Designing a minibinder against a putative tail fiber protein

The target is a putative tail fiber protein, or possibly one domain of it, and the binder is an 81-residue miniprotein with four helices.

Target sequence: MSDYNSQYSGARIEELLAMIPNLAKADLSNAMTVNLNQNGYAKFNNGLLVQWGRVGGSSTASYSVTMPTSFYNTEYRIFATVYKPSSDSAIYSASPLATNKTVSRFYLNRNYASGGTTGLSQESWDWMAIGRWK

Starting binder: DDDDFSEDELEELFEEIMSDPFWRSMFEQRVEIVEEFFGDPEQAERIAMLAALILLGKQRDMSPKQMRQMFELFFEQYFNQ

A model of the two together, with the target as the first chain:
Amino acid sequence: MSDYNSQYSGARIEELLAMIPNLAKADLSNAMTVNLNQNGYAKFNNGLLVQWGRVGGSSTASYSVTMPTSFYNTEYRIFATVYKPSSDSAIYSASPLATNKTVSRFYLNRNYASGGTTGLSQESWDWMAIGRWK
Amino acid sequence: DDDDFSEDELEELFEEIMSDPFWRSMFEQRVEIVEEFFGDPEQAERIAMLAALILLGKQRDMSPKQMRQMFELFFEQYFNQ
Repeated sequence: MSDYNSQYSGARIEELLAMIPNLAKADLSNAMTVNLNQNGYAKFNNGLLVQWGRVGGSSTASYSVTMPTSFYNTEYRIFATVYKPSSDSAIYSASPLATNKTVSRFYLNRNYASGGTTGLSQESWDWMAIGRWK
Repeated sequence: DDDDFSEDELEELFEEIMSDPFWRSMFEQRVEIVEEFFGDPEQAERIAMLAALILLGKQRDMSPKQMRQMFELFFEQYFNQ
């Protein structure tokens, strides 16, 4: 436990933690609009939009992900990480497609590799998209 | 409450994000992405940490109530302008 506290020594960690003592009450109505469901979003007043969700396993190679709300254009960036409630030795990867991308929809390829075998991942995936809503 | 989320739990999530190489790398990549959109490094770090917290919370199967409490604690602590 005490060694765990020493992990705050990194400069970036210290900068993020130092913000805690300087906080005052947030005014959410003036900063952003949020939808905090499993597939949800946060719209910031400066034009930033962060969206997130989970998709389940599928036999479809290019899986369609419909987002809760729309971005201003298709320049948003997509991240996905496999949801693994238990570990294994497989490597999992996801590739959002540049093609067929719209302001409210993107496609996600999801694969695994284990030993000499590859295939479509049947795991769930948590995704996140970051861009502008205005 | 069995479904509550506290400042101690928020600190634990911060610690995991910054100490685990996978989560830390993902956080840093998101800082770069947000900075590209707005050019404000301090705001980029705040938003990237919020994004990392949301994703980690989803990975831990936090309830919608816990996610809202985490968001509100983080916003009060990090986005108060």

The site combines target strands, which carry W52, F79, M128 and I130, with helical stretches and loops nearer the N terminus. Charged target residues include R54, R77 and D126. All structures and effects on binding described here are computed predictions, not laboratory measurements. Substitutions always refer to the binder, and each variant is compared with the template, the best design so far.

1. What does M26K+F74H+F79L do to the starting design? Binder M26 grazes target T81, while binder F74 and F79 have no lasting contact with the target. Result: Computed binding goes down sharply, and the model cannot place the binder reliably. These small interface roles do not explain the loss. The phenylalanines may support the binder's own fold.

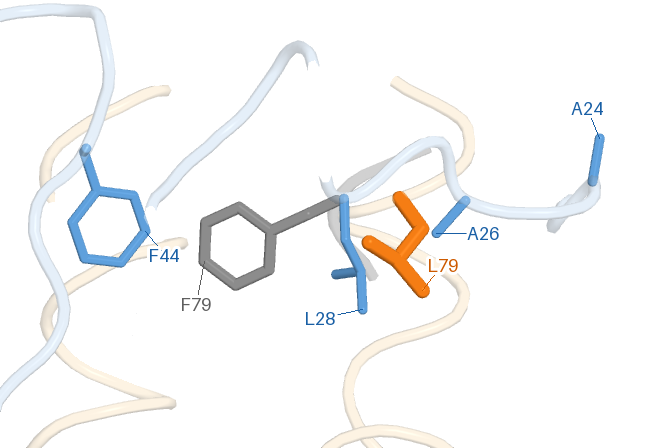
Close-up of F79L with target A24, A26, L28 and F44; in the close-ups, old side chains are gray, new ones orange and target residues blue. Dashes in these pictures mark polar contacts in a single prediction; the text counts only contacts that most of the models share.

2. How does K58M+D61G fare? Binder K58 hydrogen-bonds to target Q38 and packs against W52, G53 and D126, close to the like charge of R54. Binder D61 forms a salt bridge with target R54 and a hydrogen bond with Y83. Result: The variant ranks lower. M58 keeps the packing but loses the bonds to Q38, and G61 makes no regular contact. Giving up these polar links with no replacement may be the cost.

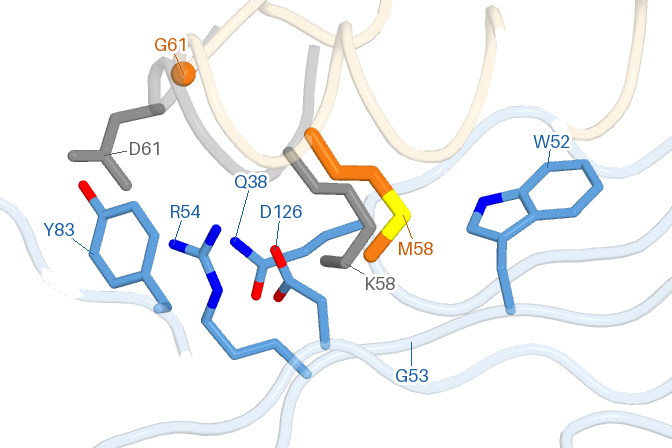
K58M and D61G with target Q38, W52, R54, Y83 and D126.

3. What follows from I54P+L55Y+N80G? Binder I54 rests on target W52 and M128, L55 on target D126, and N80 hydrogen-bonds to the backbone of target K25. Result: The modelled interaction gets much weaker, with no dependable binding position. Proline inside the third helix is a plausible cause, since it breaks backbone hydrogen bonding, but the bulky tyrosine or the glycine could contribute.

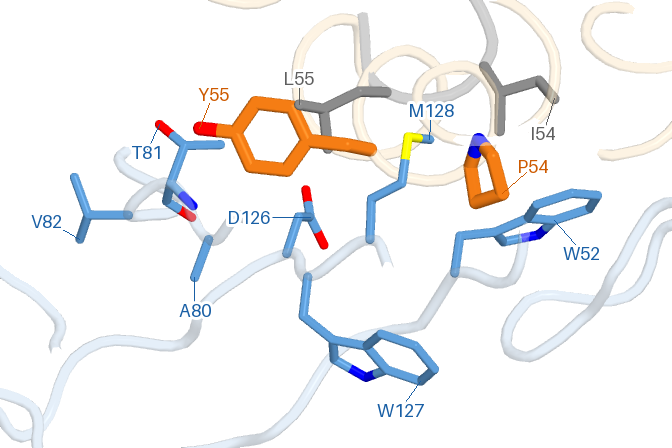
I54P and L55Y with target W52, D126 and M128.

4. What happens with I33F+F38Q+E72I? Binder I33 packs against target R77, F79 and I130, and F38 against target N46, G47, L48 and R132. Binder E72 only brushes target L28. Result: It ranks far lower, and no convincing complex emerges. A ring at 33 may crowd its neighbors, while glutamine at 38 offers less nonpolar surface; the effects cannot be separated.

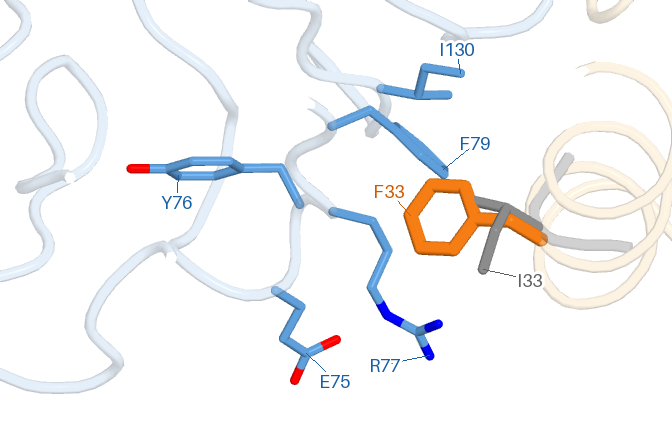
I33F with target R77, F79 and I130.

5. Where does Q59A+M67R land? Binder Q59 lies against target T81 and hydrogen-bonds to D126 and the backbone of V82. Binder M67 makes slight contact with target L36. Result: Computed binding drops steeply, leaving the binder's placement uncertain. Alanine has no side-chain groups to make glutamine's hydrogen bonds, a possible explanation, though this pair alone cannot establish it.

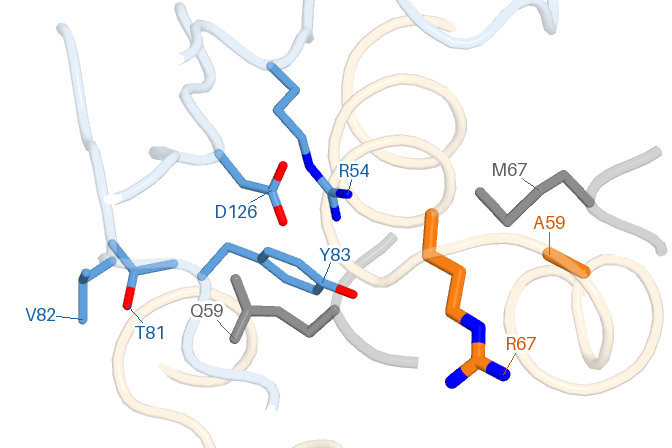
Q59A and M67R with target T81, V82 and D126.

6. What about K58M+M67R? Binder K58 bonds to target Q38 and lies on W52 near R54, while M67 just reaches target L36. Result: The variant ranks higher and becomes the template. M58 keeps the packing on target W52, G53 and D126 and the backbone hydrogen bond to R54, without a positive charge beside that arginine. R67 hydrogen-bonds to the backbone of target L36 and N37 and packs against L36 and W52. Relieved repulsion and new anchoring may both help, and Q59A now looks the likelier problem in variant 5.

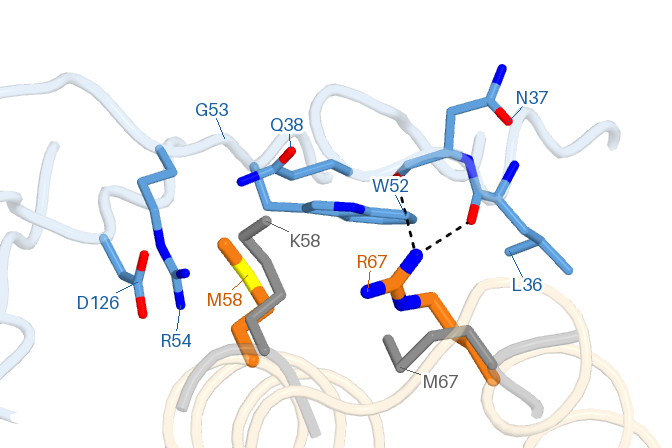
K58M and M67R with target L36, N37, W52 and R54.

7. How does this template respond to Q59A+P64V? Binder Q59 hydrogen-bonds to target V82 and D126, and P64 skims target L36. Result: The modelled interaction is much weaker, with no reliable docking. Q59A is shared with variant 5, which strengthens the suspicion that its hydrogen bonds matter.

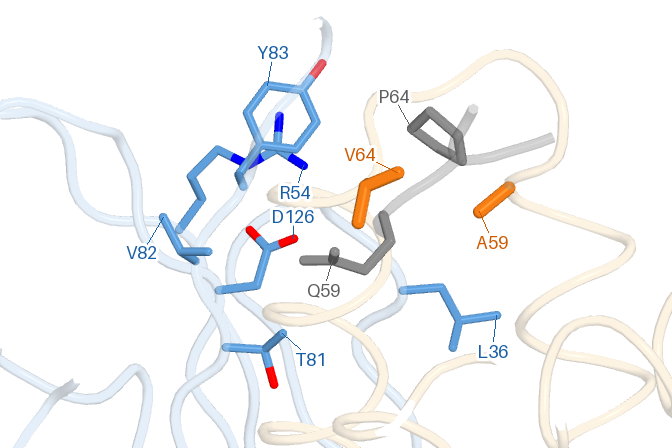
Q59A and P64V with target L36, V82 and D126.

8. What is the effect of M26K+Q43M? In the template, binder M26 packs against target F79, and Q43 hydrogen-bonds to target N46. Result: Computed binding stays about level, so the template stands. K26 has no persistent contact and M43 only grazes N46. The binder shifts, and its F37 gains a backbone hydrogen bond to target R132. Neither original contact appears essential.

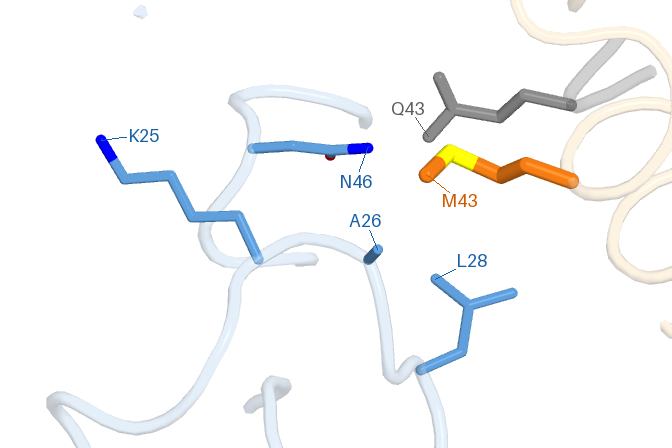
Q43M with target K25, A26, L28 and N46.

9. How does M26K+E35S+Q59A compare? Binder M26 lies on target F79, E35 has no regular partner, and Q59 bonds to target V82 and D126. Result: It ranks far lower, and the model settles on no trustworthy arrangement. Since M26K was tolerated in variant 8, suspicion again falls on Q59A, although E35S is not cleared.

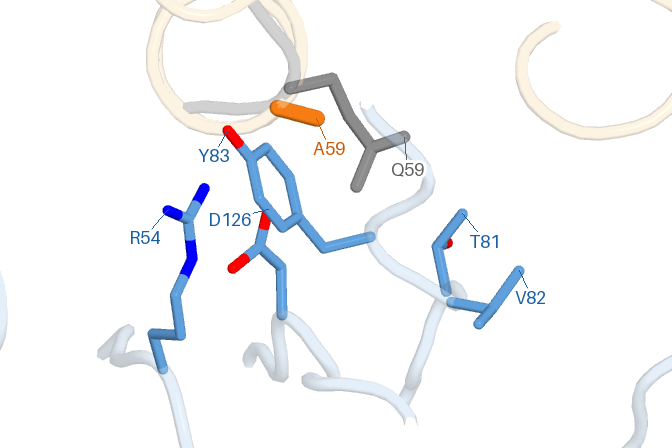
Q59A with target R54, T81, V82, Y83 and D126.

10. What comes of F37I+Q59V? Binder F37 packs against target G131 and R132, and Q59 bonds to target V82 and D126. Result: Computed binding goes down a long way, and the complex is poorly defined. Valine cannot replace glutamine's hydrogen bonds, and isoleucine lacks phenylalanine's broad face. Either could be responsible.

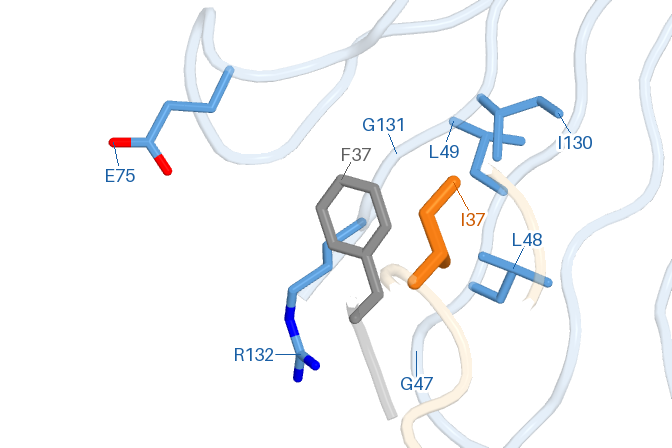
F37I with target G47, L48, G131 and R132.

11. And M26K+Q59A+P64V? Binder M26 contacts target F79, Q59 bonds to target V82 and D126, and P64 lightly meets target L36. Result: The modelled interaction weakens greatly. A59 only brushes target R54, Y83 and D126, with the hydrogen bonds gone, and binder L55 moves from D126 to M128. K26 loses touch with the target and V64 remains marginal. The missing polar anchor at 59 is the likeliest cause.

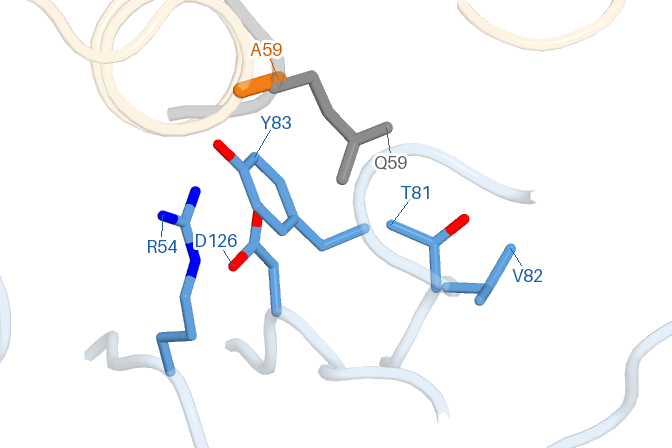
Q59A with target R54, V82, Y83 and D126.

12. What does E36R+A51Q+M58K bring? Binder E36 forms a salt bridge with target R77, A51 sits against target M128, and M58 packs on target W52, G53 and D126. Result: The variant ranks far lower, with no credible placement. Positive charges would now face target R77 and R54, and glutamine may not fit where alanine sat. Any of these could contribute.

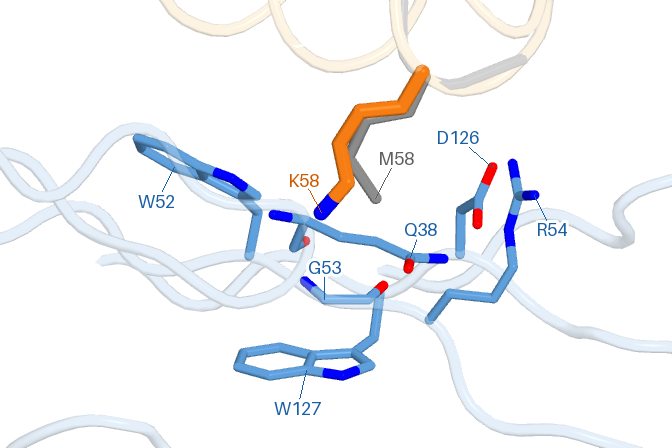
M58K with target Q38, W52, R54 and D126.

13. How does F22Y+Q59E perform? Binder F22 packs against target T81, and Q59 bonds to target V82 and D126. Result: Computed binding goes down. Y22 now only grazes T81, and E59 makes faint contact with target R54, Y83 and D126. Glutamate has nearly glutamine's shape, but its side chain cannot donate hydrogen bonds and probably repels D126. The tyrosine may add to the loss.

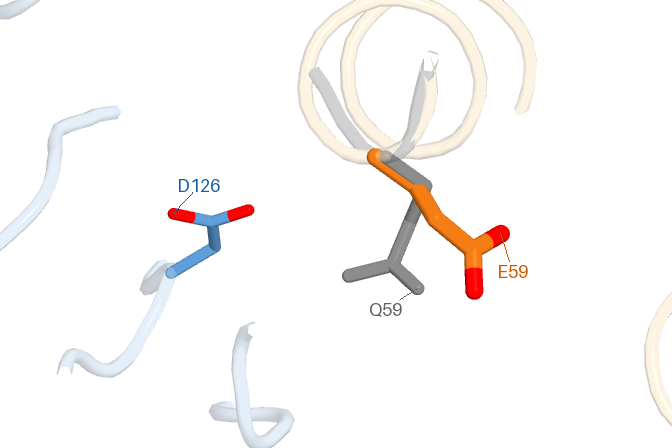
Q59E with target D126.

14. What changes with R30M+Q43M+D61G? Binder R30 packs against target F79 and I130, Q43 bonds to target N46, and D61 pairs with target R54 and Y83. Result: The modelled interaction gets stronger, and this becomes the template. M30 keeps the packing on F79 and I130, M43 brushes target L23, and G61 has no lasting contact. The binder shifts: Q29 reaches target F79 and F37 gains a backbone bond to target N46, while the salt bridge from E36 to target R77 is lost. Methionine plausibly suits this nonpolar patch better than arginine, but no variant isolates it. D61G, part of the loss in variant 2, is tolerable in this setting.

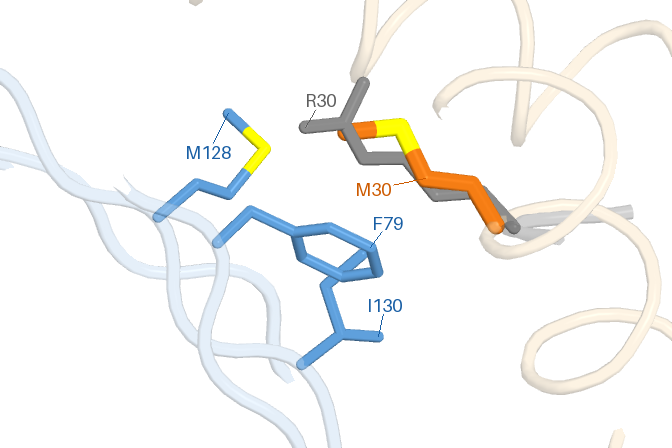
R30M with target F79, M128 and I130.

15. How does the new template take L55I+Q59R+R68I? Binder L55 packs against target D126 and M128, Q59 against target T81 while bonding to V82 and D126, and R68 against target L36. Result: It ranks lower. R59 keeps the V82 bond and forms a salt bridge with D126, I55 lies on target W52 and M128, and I68 meets target Y8, R12 and I13. The binder shifts, pulling M30 and I33 off target F79 and A51 off M128. That lost packing may outweigh the salt bridge.

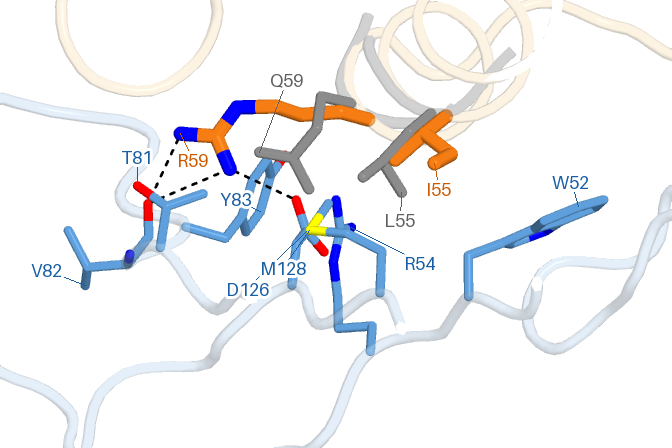
Q59R and L55I with target W52, V82, D126 and M128.

16. What results from S19P+R67K+E76Q? Binder S19 has no regular partner, E76 grazes target A24, and R67 bonds to the backbone of target L36 and N37 while packing on L36 and W52. Result: Computed binding falls. K67 keeps the packing but not the hydrogen bonds, and P19 and Q76 add no contacts. The binder shifts, and F37 leaves target N46, G47 and L48. Lysine may be a poorer backbone partner than arginine, though proline could also disturb the first helix.

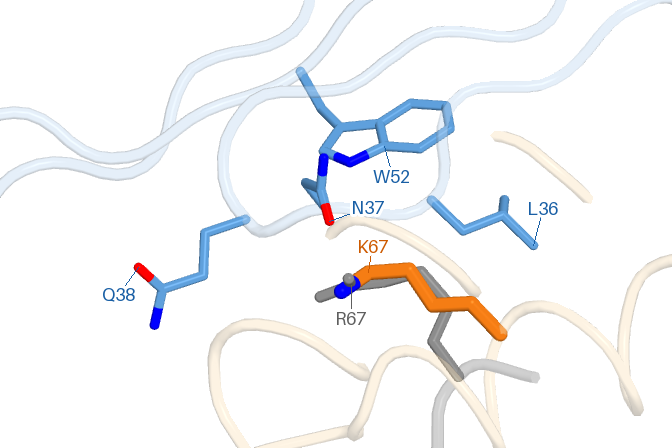
R67K with target L36, N37, Q38 and W52.

17. What does M26K+P64V do? Binder M26 packs against target F79, and P64 against target N37. Result: The ranking is essentially unchanged, and the template stays. K26 skims target F79, A80 and T81, V64 packs on target N37 and Q38, and binder R67 trades its bonds to the target backbone for bonding to Q38. Adding Q59A to this pair gave the steep loss of variant 11, so Q59A was probably the cause, although that template was different.

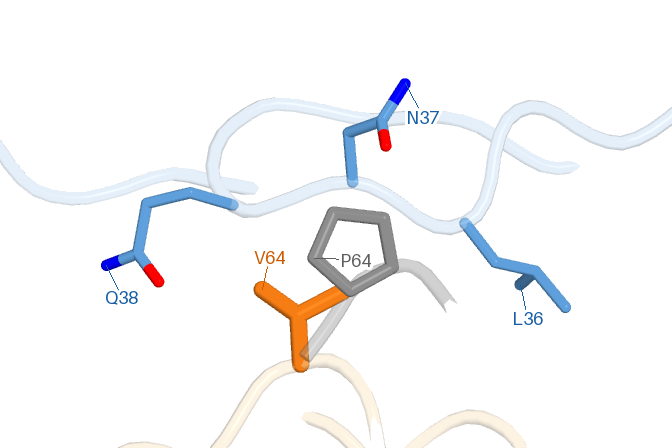
P64V with target L36, N37 and Q38.

18. How does M26K+F71V+E72N turn out? Binder M26 lies on target F79, F71 packs against target M32 and L36, and E72 has no stable contact. Result: The modelled interaction is about as strong as before, and the template is kept. V71 retains L36 but loses M32, K26 touches the target only lightly, and N72 stays clear. A large ring at 71 seems dispensable.

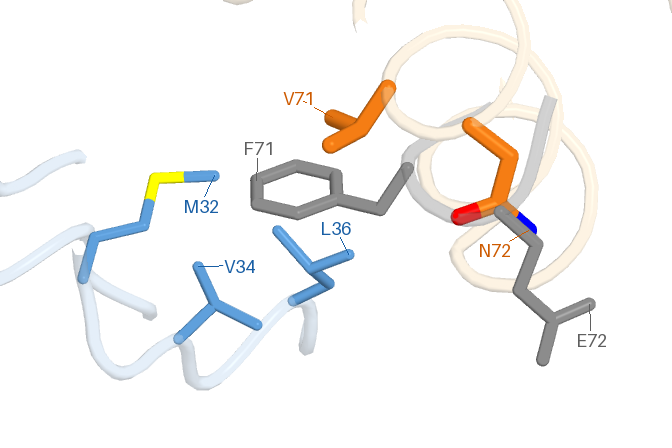
F71V and E72N with target M32, V34 and L36.

The best design overall is variant 14, carrying R30M+Q43M+K58M+D61G+M67R. It ranks far higher than the start, and its interface is predicted with confidence.

Final binder: DDDDFSEDELEELFEEIMSDPFWRSMFEQMVEIVEEFFGDPEMAERIAMLAALILLGMQRGMSPKQRRQMFELFFEQYFNQ

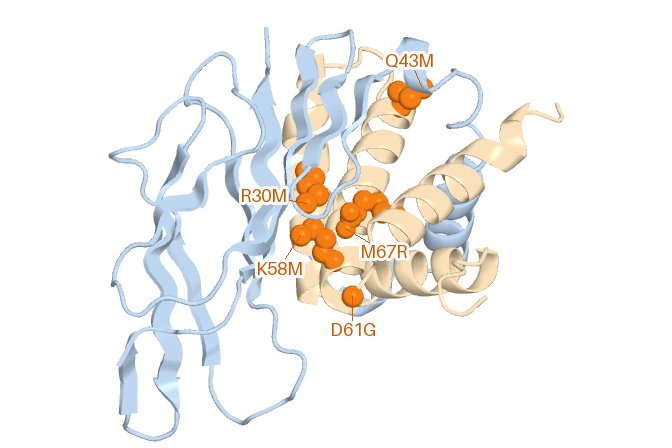
The final complex, with the target pale blue, the binder pale orange and side chains that differ from the start as orange spheres.

What does this target want from a binder? The predictions favor nonpolar packing across its strands: binder M30 and I33 on target F79 and I130, F37 near target L48 and R132, a small A51 on target M128, and I54, L55 and M58 over target W52, M128 and D126. They also favor well-placed hydrogen bond donors. Glutamine at binder 59, bonding to target V82 and D126, has the best support, since every variant replacing it ranks lower. Arginine at 67 suits the target loop from L36 to Q38. Binder positions 26, 43, 64, 71 and 72 appear more forgiving.

The predictions argue against short nonpolar or acidic side chains at 59 and, more tentatively because those substitutions came in groups, against proline within the third helix, positive charges facing target R54 or R77, and replacing binder F74 and F79 together.